# Minibinder design against UPF0102 protein ENS81_13935

The target is UPF0102 protein ENS81_13935 from a Planctomycetota bacterium.

Target sequence: MKLSAKARAAEDAAADFLRRRGYKIAQRNFATRLGEIDIVALDDAMVVFVEVKSRSADDFGAPEVAVDKAKRARLRRVAQLFLERHNLTDMPCRFDVIALTRAPSGEGWDIELFQDAF

Starting binder sequence: MSERIKEILKLMLEALKNSDDLLAVVVYFIKILKNLISADIDEETREKARKVYEIFEGSSPEEFFDEDDRKLREKLIKKVEEQIE

A model of the two together, with the target as the first chain:
């Protein structure tokens, strides 16, 4: 199943933003039967699991970092599978959230990165 | 060049040439080099470690699993070999 053009554009923008911040993208859309991680990246030697949230400009006051408790637990299990697959279970890891809001001009994104969000 | 950095470079080459998992190689050697750079060592060894560290920071592909690992592996091998010479 392919991402919609809108979802793909947001994830592309997120990946570009992370690269400009010095992250290396290790994998996108790591999927398992337990769930999917949007972006797996390296921040130096730290493995970072990134949740990409795109927000409408109409969503005033929407929580920018909230990942509900059940989803956090699921993402931790998916992350553990990634680490086990690569023999990286001894390495530090972190969960980041990147929130993108379409700029009012219609060009580009307002991007917020929340490191170690959960 | 100290024996410690020479041994690390040899291990890195062996891993780059033989490992099935390039991501793991990259992550572990970044950690090893960062630890060495921070250690109580002579400045010549530290500077070599920094140069090697930059190989992974500057040359690593943006998406390891979505790109041709063979091309990345060959590029990294060549750059590490240049540091041994």
């Amino acid at each position: 199943m392919k991402l919609s053009a809108k979802a793909r554009a947001a994830e592309d923008a997120a990946a570009d933003f992370l690269r400009r911040r010095g992250y290396k993208i290790a994998q996108r859309n790591f999927a398992t039967r337990l769930g999917e991680i949007d972006i797996v990246a390296l921040d130096d030697a730290m493995v970072v699991f990134v949740e990409v949230k795109s927000r409408s400009a109409d969503d005033f006051g929407a929580p920018e970092v909230a990942v509900d408790k059940a989803k956090r637990a699921r993402l931790r299990r998916v992350a553990q599978l990634f680490l086990e697959r690569h023999n990286l279970t001894d390495m530090p890891c972190r969960f980041d959230v990147i929130a993108l809001t379409r700029a009012p001009s219609g060009e580009g994104w307002d991007i917020e990165l929340f490191q170690d969000a959960f | 060049m100290s024996e410690r950095i020479k041994e690390i470079l040899k291990l890195m080459l062996e891993a780059l040439k033989n490992s099935d998992d390039l991501l793991a190689v990259v992550v572990y050697f970044i950690k090893i080099l960062k630890n060495l750079i921070s250690a109580d060592i002579d400045e010549e060894t530290r500077e070599k470690a920094r140069k090697v560290y930059e190989i992974f920071e500057g040359s690593s592909p943006e998406e390891f699993f979505d790109e041709d690992d063979r091309k990345l592996r060959e590029k990294l091998i060549k750059k590490v070999e240049e540091q041994i010479e």

All structures and binding effects described here are computed predictions, not measurements.

## 1. Leu23Gly and Glu57Asn

The mutant with binder changes Leu23Gly and Glu57Asn comes out far behind the starting design in the prediction. Leu23, in the binder's second helix, rests against target Ala26, Leu42, Phe82, His86 and Leu88, while Glu57, in its third helix, forms a salt bridge with target Lys24. The mutant cannot be placed reliably on the target. Glycine removes a hydrophobic side chain and tends to loosen helices, a plausible cause, though the lost charge may also count. The starting design remains the parent sequence.

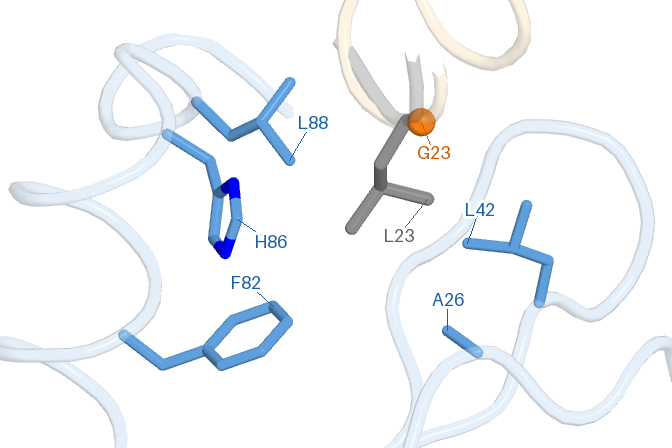
Leu23Gly overlaid on the earlier pose near target Ala26, Leu42, Phe82, His86 and Leu88, with the old side chain gray, the new one orange and target residues blue. Throughout, dashed lines are the polar contacts of just the one model drawn; the discussion ignores those that don't recur across predictions.

## 2. Asp21Ser, Glu62Arg and Glu63Ile

Three loop changes, Asp21Ser, Glu62Arg and Glu63Ile, put this mutant behind in the prediction. Binder Ser21 keeps the hydrogen bond to target His86. Binder Ile63 gives up salt bridges to target Arg19 and Arg28, and binder Arg62 brings a positive charge against target Arg19, which the glutamate only grazed. A poorer charge match is the likely explanation, although no change is tested alone.

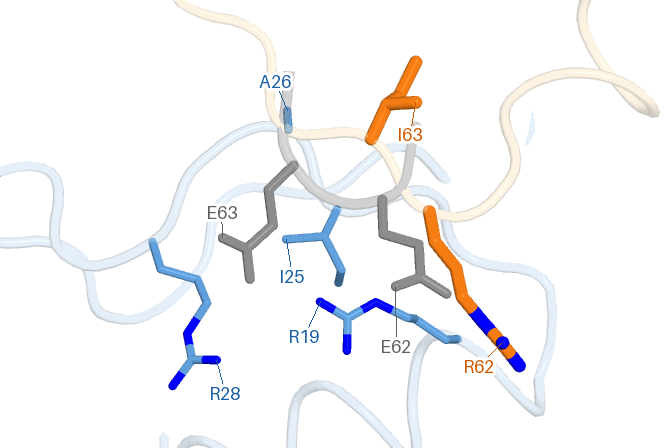
Glu63Ile and Glu62Arg with target Arg19, Ile25, Ala26 and Arg28.

## 3. Val27Lys

Val27Lys comes out far behind the parent sequence. The valine, on the binder's second helix, meets target Leu42, Leu88 and Met91; with lysine, no dependable binding arrangement emerges. A long, charged side chain probably fits poorly among these hydrophobic residues, where it would shed water without gaining a partner.

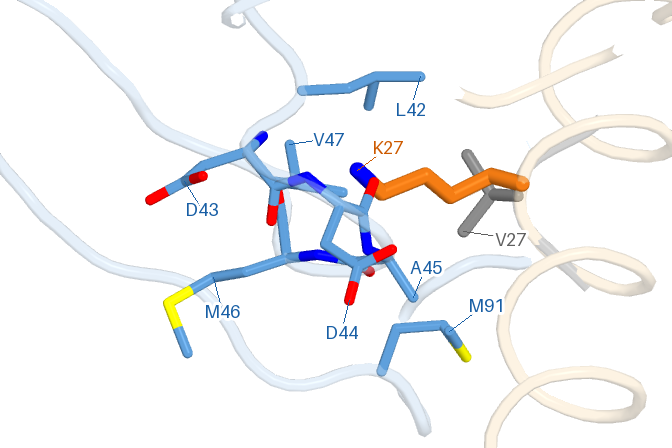
Val27Lys overlaid on the earlier pose, with target residues including Leu42, Asp44, Ala45 and Met91.

## 4. Val27Ala and Ser59Thr

With Val27Ala and Ser59Thr, the mutant comes out ahead in the prediction. Binder Ala27 still touches target Leu42 but no longer reaches Leu88 or Met91. Elsewhere, binder Lys31 gains a hydrogen bond to the backbone of target Asp90, and binder Pro61 and Phe65 meet target Arg19 and Lys24, respectively, while binder Glu63 loses its salt bridge to that arginine.

Binder loop position 59 has no consistent contact before or after, so the smaller alanine may be letting the helix settle differently, though its effect is not isolated. Both changes enter the parent sequence.

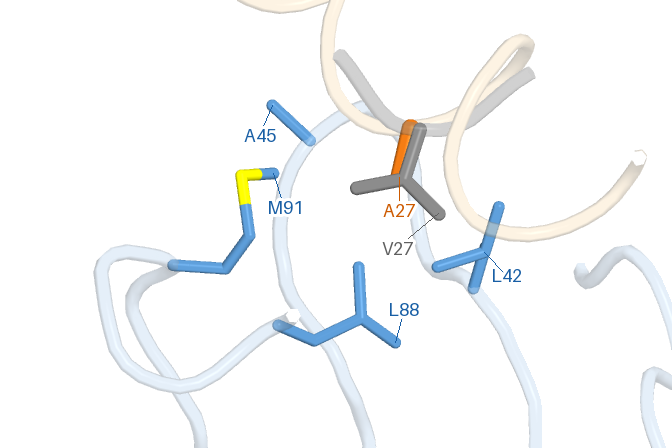
Val27Ala with target Leu42, Ala45, Leu88 and Met91.

## 5. Asp21Tyr

The prediction puts Asp21Tyr far behind. In the parent sequence, this loop aspartate lies against target His86 and hydrogen-bonds to it, whereas the mutant's position on the target is uncertain. The bulky ring may not fit a spot that suits a short polar group.

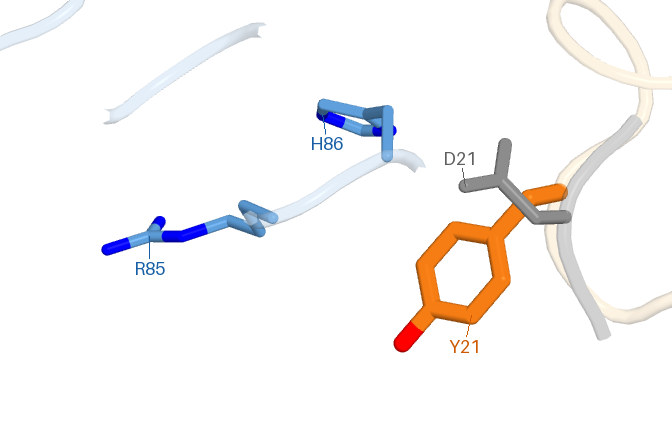
Asp21Tyr overlaid on the earlier pose beside target Arg85 and His86.

## 6. Leu23Asn

Leu23Asn lands far behind in the prediction. The leucine's contacts with target Ala26, Leu42, Phe82, His86 and Leu88 give way to a complex that cannot be modelled with confidence. Asparagine is close to leucine in size but polar, which suggests that this patch needs a hydrophobic partner.

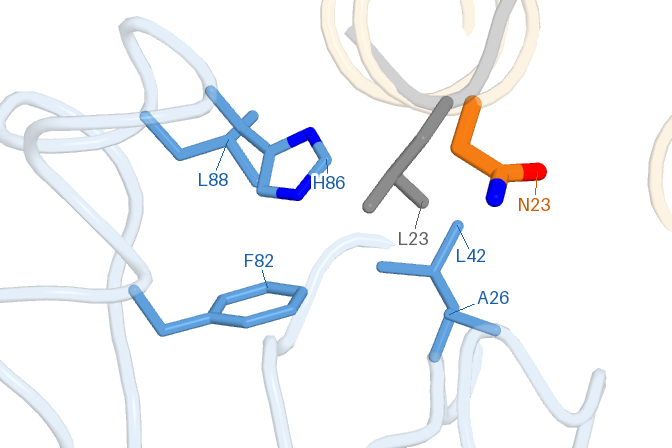
Leu23Asn overlaid on the earlier pose among target Ala26, Leu42, Phe82, His86 and Leu88.

## 7. Lys31Leu

The Lys31Leu mutant comes out ahead of the parent sequence. The lysine, on the second helix, touched target Met91 and hydrogen-bonded to the backbone of target Asp90. Leucine keeps the methionine contact and adds target Ala45, while binder Tyr28 takes over bonding to that backbone and binder Ala27 reaches target Met91. Leucine seems to extend the helix's hydrophobic face at little polar cost, and it is carried forward.

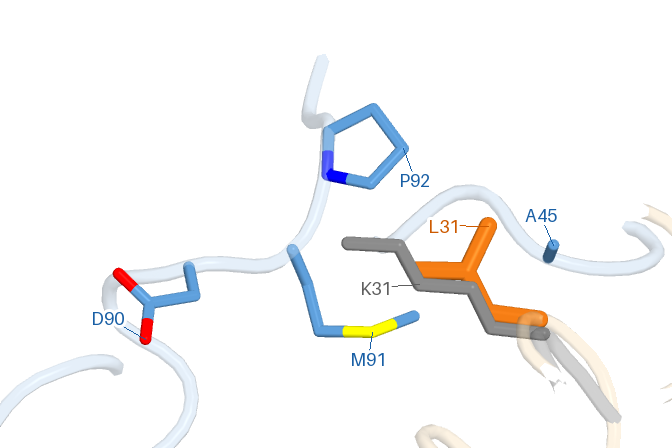
Lys31Leu with target Ala45, Asp90, Met91 and Pro92.

## 8. Glu57Gln and Pro61Leu

Together, Glu57Gln and Pro61Leu come out far behind in the prediction. Binder position 57 trades its salt bridge with target Lys24 for a hydrogen bond through its backbone, and now also bonds to target Asp44, formerly a like-charged neighbor. In the following loop, position 61 moves from target Arg19 and Gly22 to Lys24. Binder Phe64 and Phe65 both lose that lysine, and the latter also loses target Leu42. The loop rearrangement may be responsible, but this mutant cannot separate the changes.

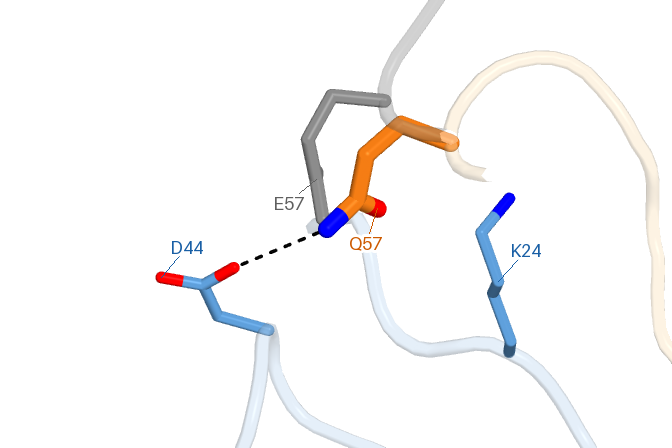
Glu57Gln with target Lys24 and Asp44.

## 9. Phe65Gln

Phe65Gln comes out about level with the parent sequence and is not kept. The loop phenylalanine lay against target Lys24, Ile25, Ala26 and Leu42, whereas glutamine makes no lasting contact. New contacts from binder Glu57 and Ser60 to target Lys24 may offset the loss.

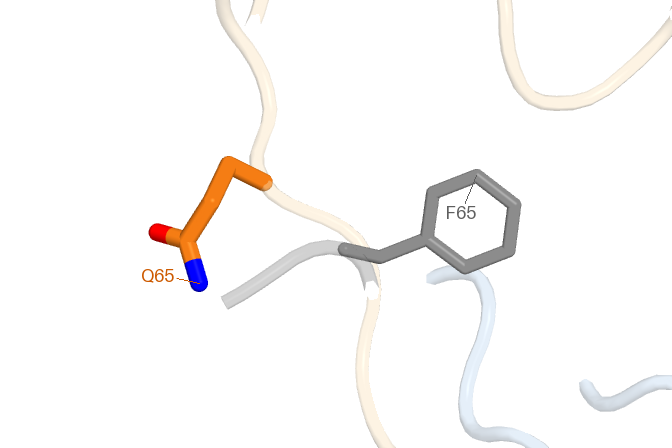
Phe65Gln with the old binder overlaid on the new pose and no target residue near enough to draw.

## 10. Pro61Leu

On its own, Pro61Leu falls far behind in the prediction. Binder position 61 again leaves target Arg19 and Gly22 for Lys24, and binder Phe64 and Phe65 again lose that lysine. Binder Phe65 also exchanges target Ile25 for Gln27. Proline's rigid backbone probably holds the loop in a useful shape, and its removal could suffice to explain mutant 8.

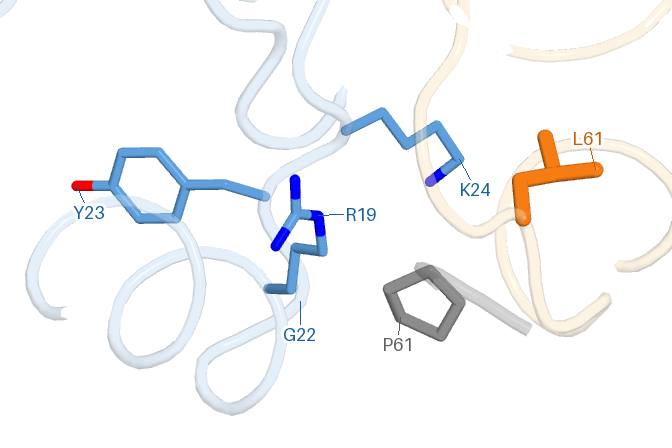
Pro61Leu with target Arg19, Gly22, Tyr23 and Lys24.

## 11. Ser2Asp, Tyr28Lys and Phe56Leu

The combination of Ser2Asp, Tyr28Lys and Phe56Leu comes out behind. Tyr28, on the binder's second helix, lies along target loop residues Asn87, Leu88, Asp90 and Met91, hydrogen-bonding to the backbone at Asn87 and Asp90. Lysine keeps only the bond to target Asn87 and the contact with Leu88. Binder Ala27 and Phe65 also lose contacts. Since binder position 2 has no regular target partner and position 56 only brushes target Lys24, the missing tyrosine ring is the likeliest cause, though unproven.

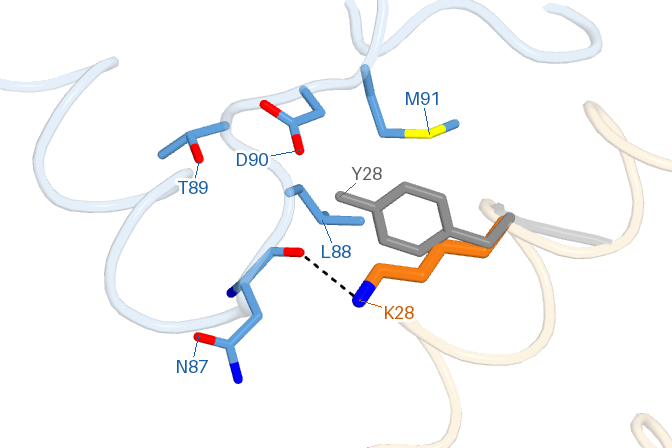
Tyr28Lys with target Asn87, Leu88, Thr89, Asp90 and Met91.

## 12. Asp21Thr, Ala24Gln and Val26Leu

Asp21Thr, Ala24Gln and Val26Leu leave the mutant far behind in the prediction. In the parent sequence, Asp21 hydrogen-bonds to target His86. On the second helix, binder Ala24 skims target His86 and Leu88, and binder Val26 skims target Leu42. The mutant has no trustworthy placement. Larger side chains may crowd the helix away from the target, but any of the changes could contribute.

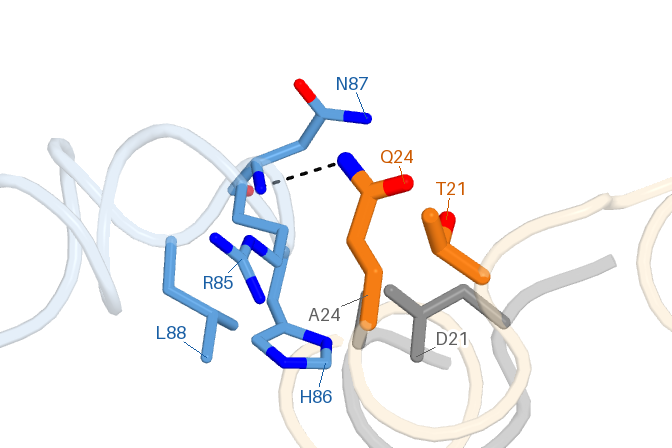
Ala24Gln and Asp21Thr with target Arg85, His86, Asn87 and Leu88.

## 13. Lys6Arg and Ile30Ala

This mutant, carrying Lys6Arg and Ile30Ala, comes out behind the parent sequence. Binder position 6, in the first helix, has no persistent target contact with either residue. Ile30, in the binder's second helix, sits against target Ala45, which alanine hardly reaches. Reduced hydrophobic packing probably outweighs the new contacts from binder Lys34 to target Ala45 and from the backbone of binder Phe56 to target Lys24.

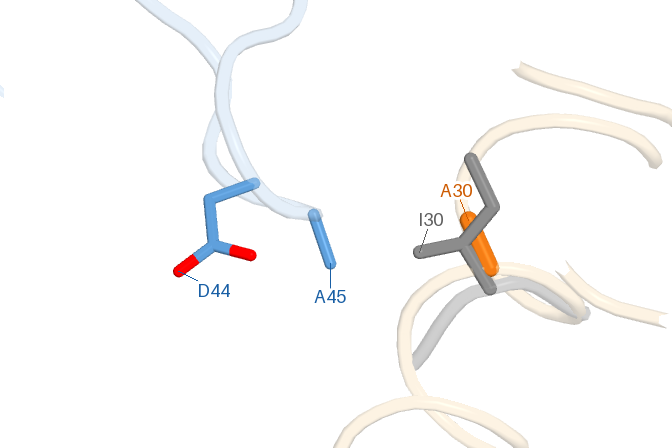
Ile30Ala with target Asp44 and Ala45.

## 14. Leu23Phe, Ile37Leu and Glu57Gln

The prediction places the mutant with Leu23Phe, Ile37Leu and Glu57Gln ahead. Binder Phe23 presents a larger hydrophobic surface to target Ala26, Leu42, Phe82 and Leu88, though it loses His86. Binder Gln57 replaces the salt bridge to target Lys24 with a backbone hydrogen bond, and a likely repulsion from target Asp44 with another hydrogen bond. Binder position 37, in the second helix, stays out of regular contact.

Binder Ala24, Ser60 and Glu62 gain contacts with target Leu88, Lys24 and Arg19, respectively, while binder Phe65 leaves target Lys24, Ile25 and Leu42. Either the ring or the neutral amide could explain the gain, and no change can be credited alone. All three join the parent sequence.

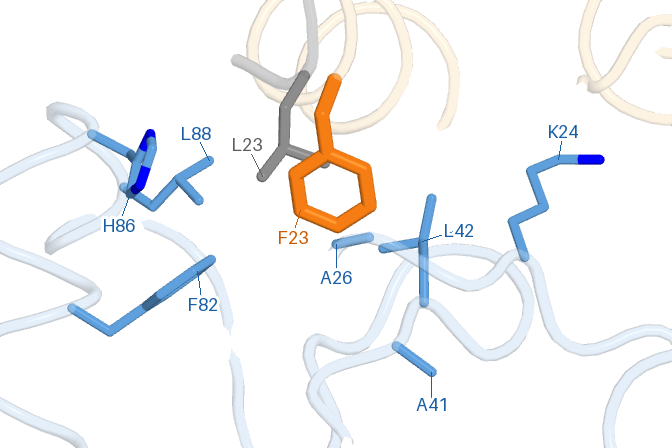
Leu23Phe with target residues including Ala26, Leu42, Phe82, His86 and Leu88.

## 15. Asn18Glu, Tyr28Lys and Phe64Leu

With Asn18Glu, Tyr28Lys and Phe64Leu, the design comes out behind in the prediction. Binder Lys28 holds target Asn87 and Leu88 but loses Asp90 and Met91. Binder Phe64 touched target Lys24 and Ala26 and paired its backbone with that of Ile25; leucine merely grazes the lysine. Binder position 18, in the first helix, makes no stable target contact either way. Losing either aromatic ring could account for the result.

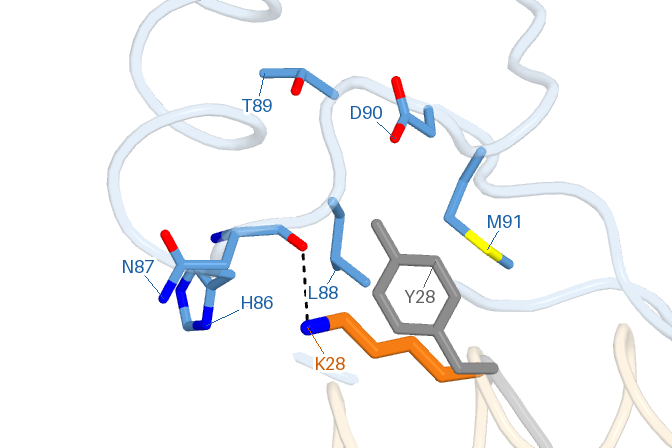
Tyr28Lys with target residues His86 through Met91.

## 16. Met12His and Phe65Gln

Met12His paired with Phe65Gln comes out behind. In the current parent sequence, Phe65 touches target Ala26, Gln27, Phe82 and His86 and shares a backbone hydrogen bond with that alanine. Glutamine only brushes target Arg19, and binder Phe23 loses target Phe82. The ring may matter more in this setting than it did in mutant 9. Alternatively, binder His12, though not in steady contact with the target, may disturb the first helix.

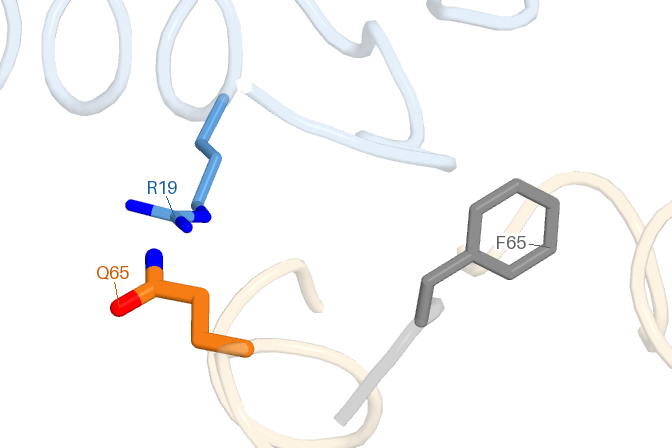
Phe65Gln near target Arg19, with the old binder overlaid on the new pose.

## 17. Thr45Ser

Thr45Ser comes out roughly even with the parent sequence, which is retained. Neither side chain at this position in the binder's third helix engages the target consistently, in keeping with a conservative change having little effect.

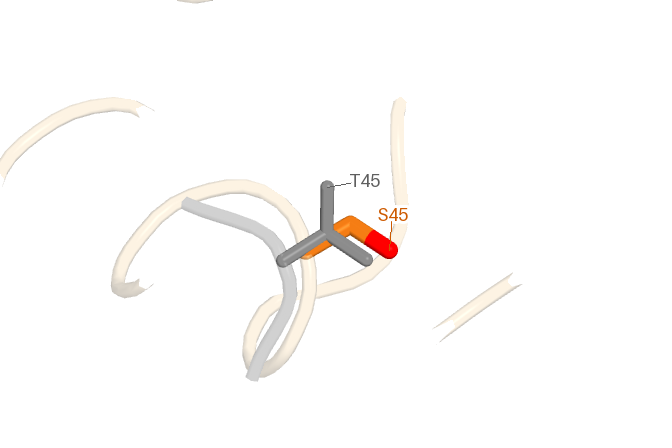
Thr45Ser, with no target residue close enough to draw.

## Final design

Mutant 14 is the best overall and comes out far ahead of the starting design in the prediction, with a confidently modelled interface. It carries Leu23Phe, Val27Ala, Lys31Leu, Ile37Leu, Glu57Gln and Ser59Thr.

Final binder sequence: MSERIKEILKLMLEALKNSDDLFAVVAYFILILKNLLSADIDEETREKARKVYEIFQGTSPEEFFDEDDRKLREKLIKKVEEQIE

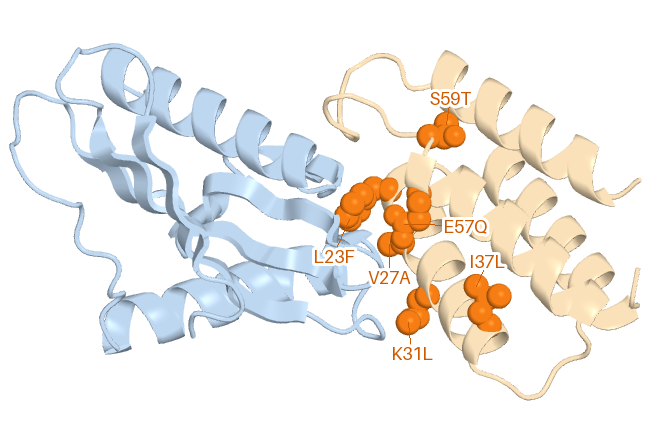
The whole final complex, with the target pale blue, the binder pale orange and side chains that differ from the start as orange spheres.

## What this target wants from a binder

The predictions favor a hydrophobic face on the binder's second helix, set against target Leu42, Ala45, Phe82, Leu88 and Met91. On the binder, that means a large nonpolar residue at 23, a small one at 27, and aliphatic side chains such as isoleucine at 30 and leucine at 31. Tyrosine suits binder position 28, where it both covers the target loop and hydrogen-bonds to its backbone.

Around this face, the favored design pairs binder Asp21 with target His86, and binder Lys34, Tyr53 and Gln57 with target Asp44. The loop after the binder's third helix does best with proline at 61, acidic residues at 62 and 63 near target Arg19 and Arg28, and phenylalanines at 64 and 65, whose backbones pair with the target strand at Ile25 and Ala26. Support for the ring at 65 is mixed.

The clearest things to avoid, each predicted from a single change, are a polar residue at binder position 23, lysine at 27, a bulky ring at 21 and leucine in place of Pro61. Combined changes also argue, less firmly, against placing positive charge near the target's arginines, enlarging binder positions 24 and 26, shrinking position 30, or removing the rings at 28 and 64.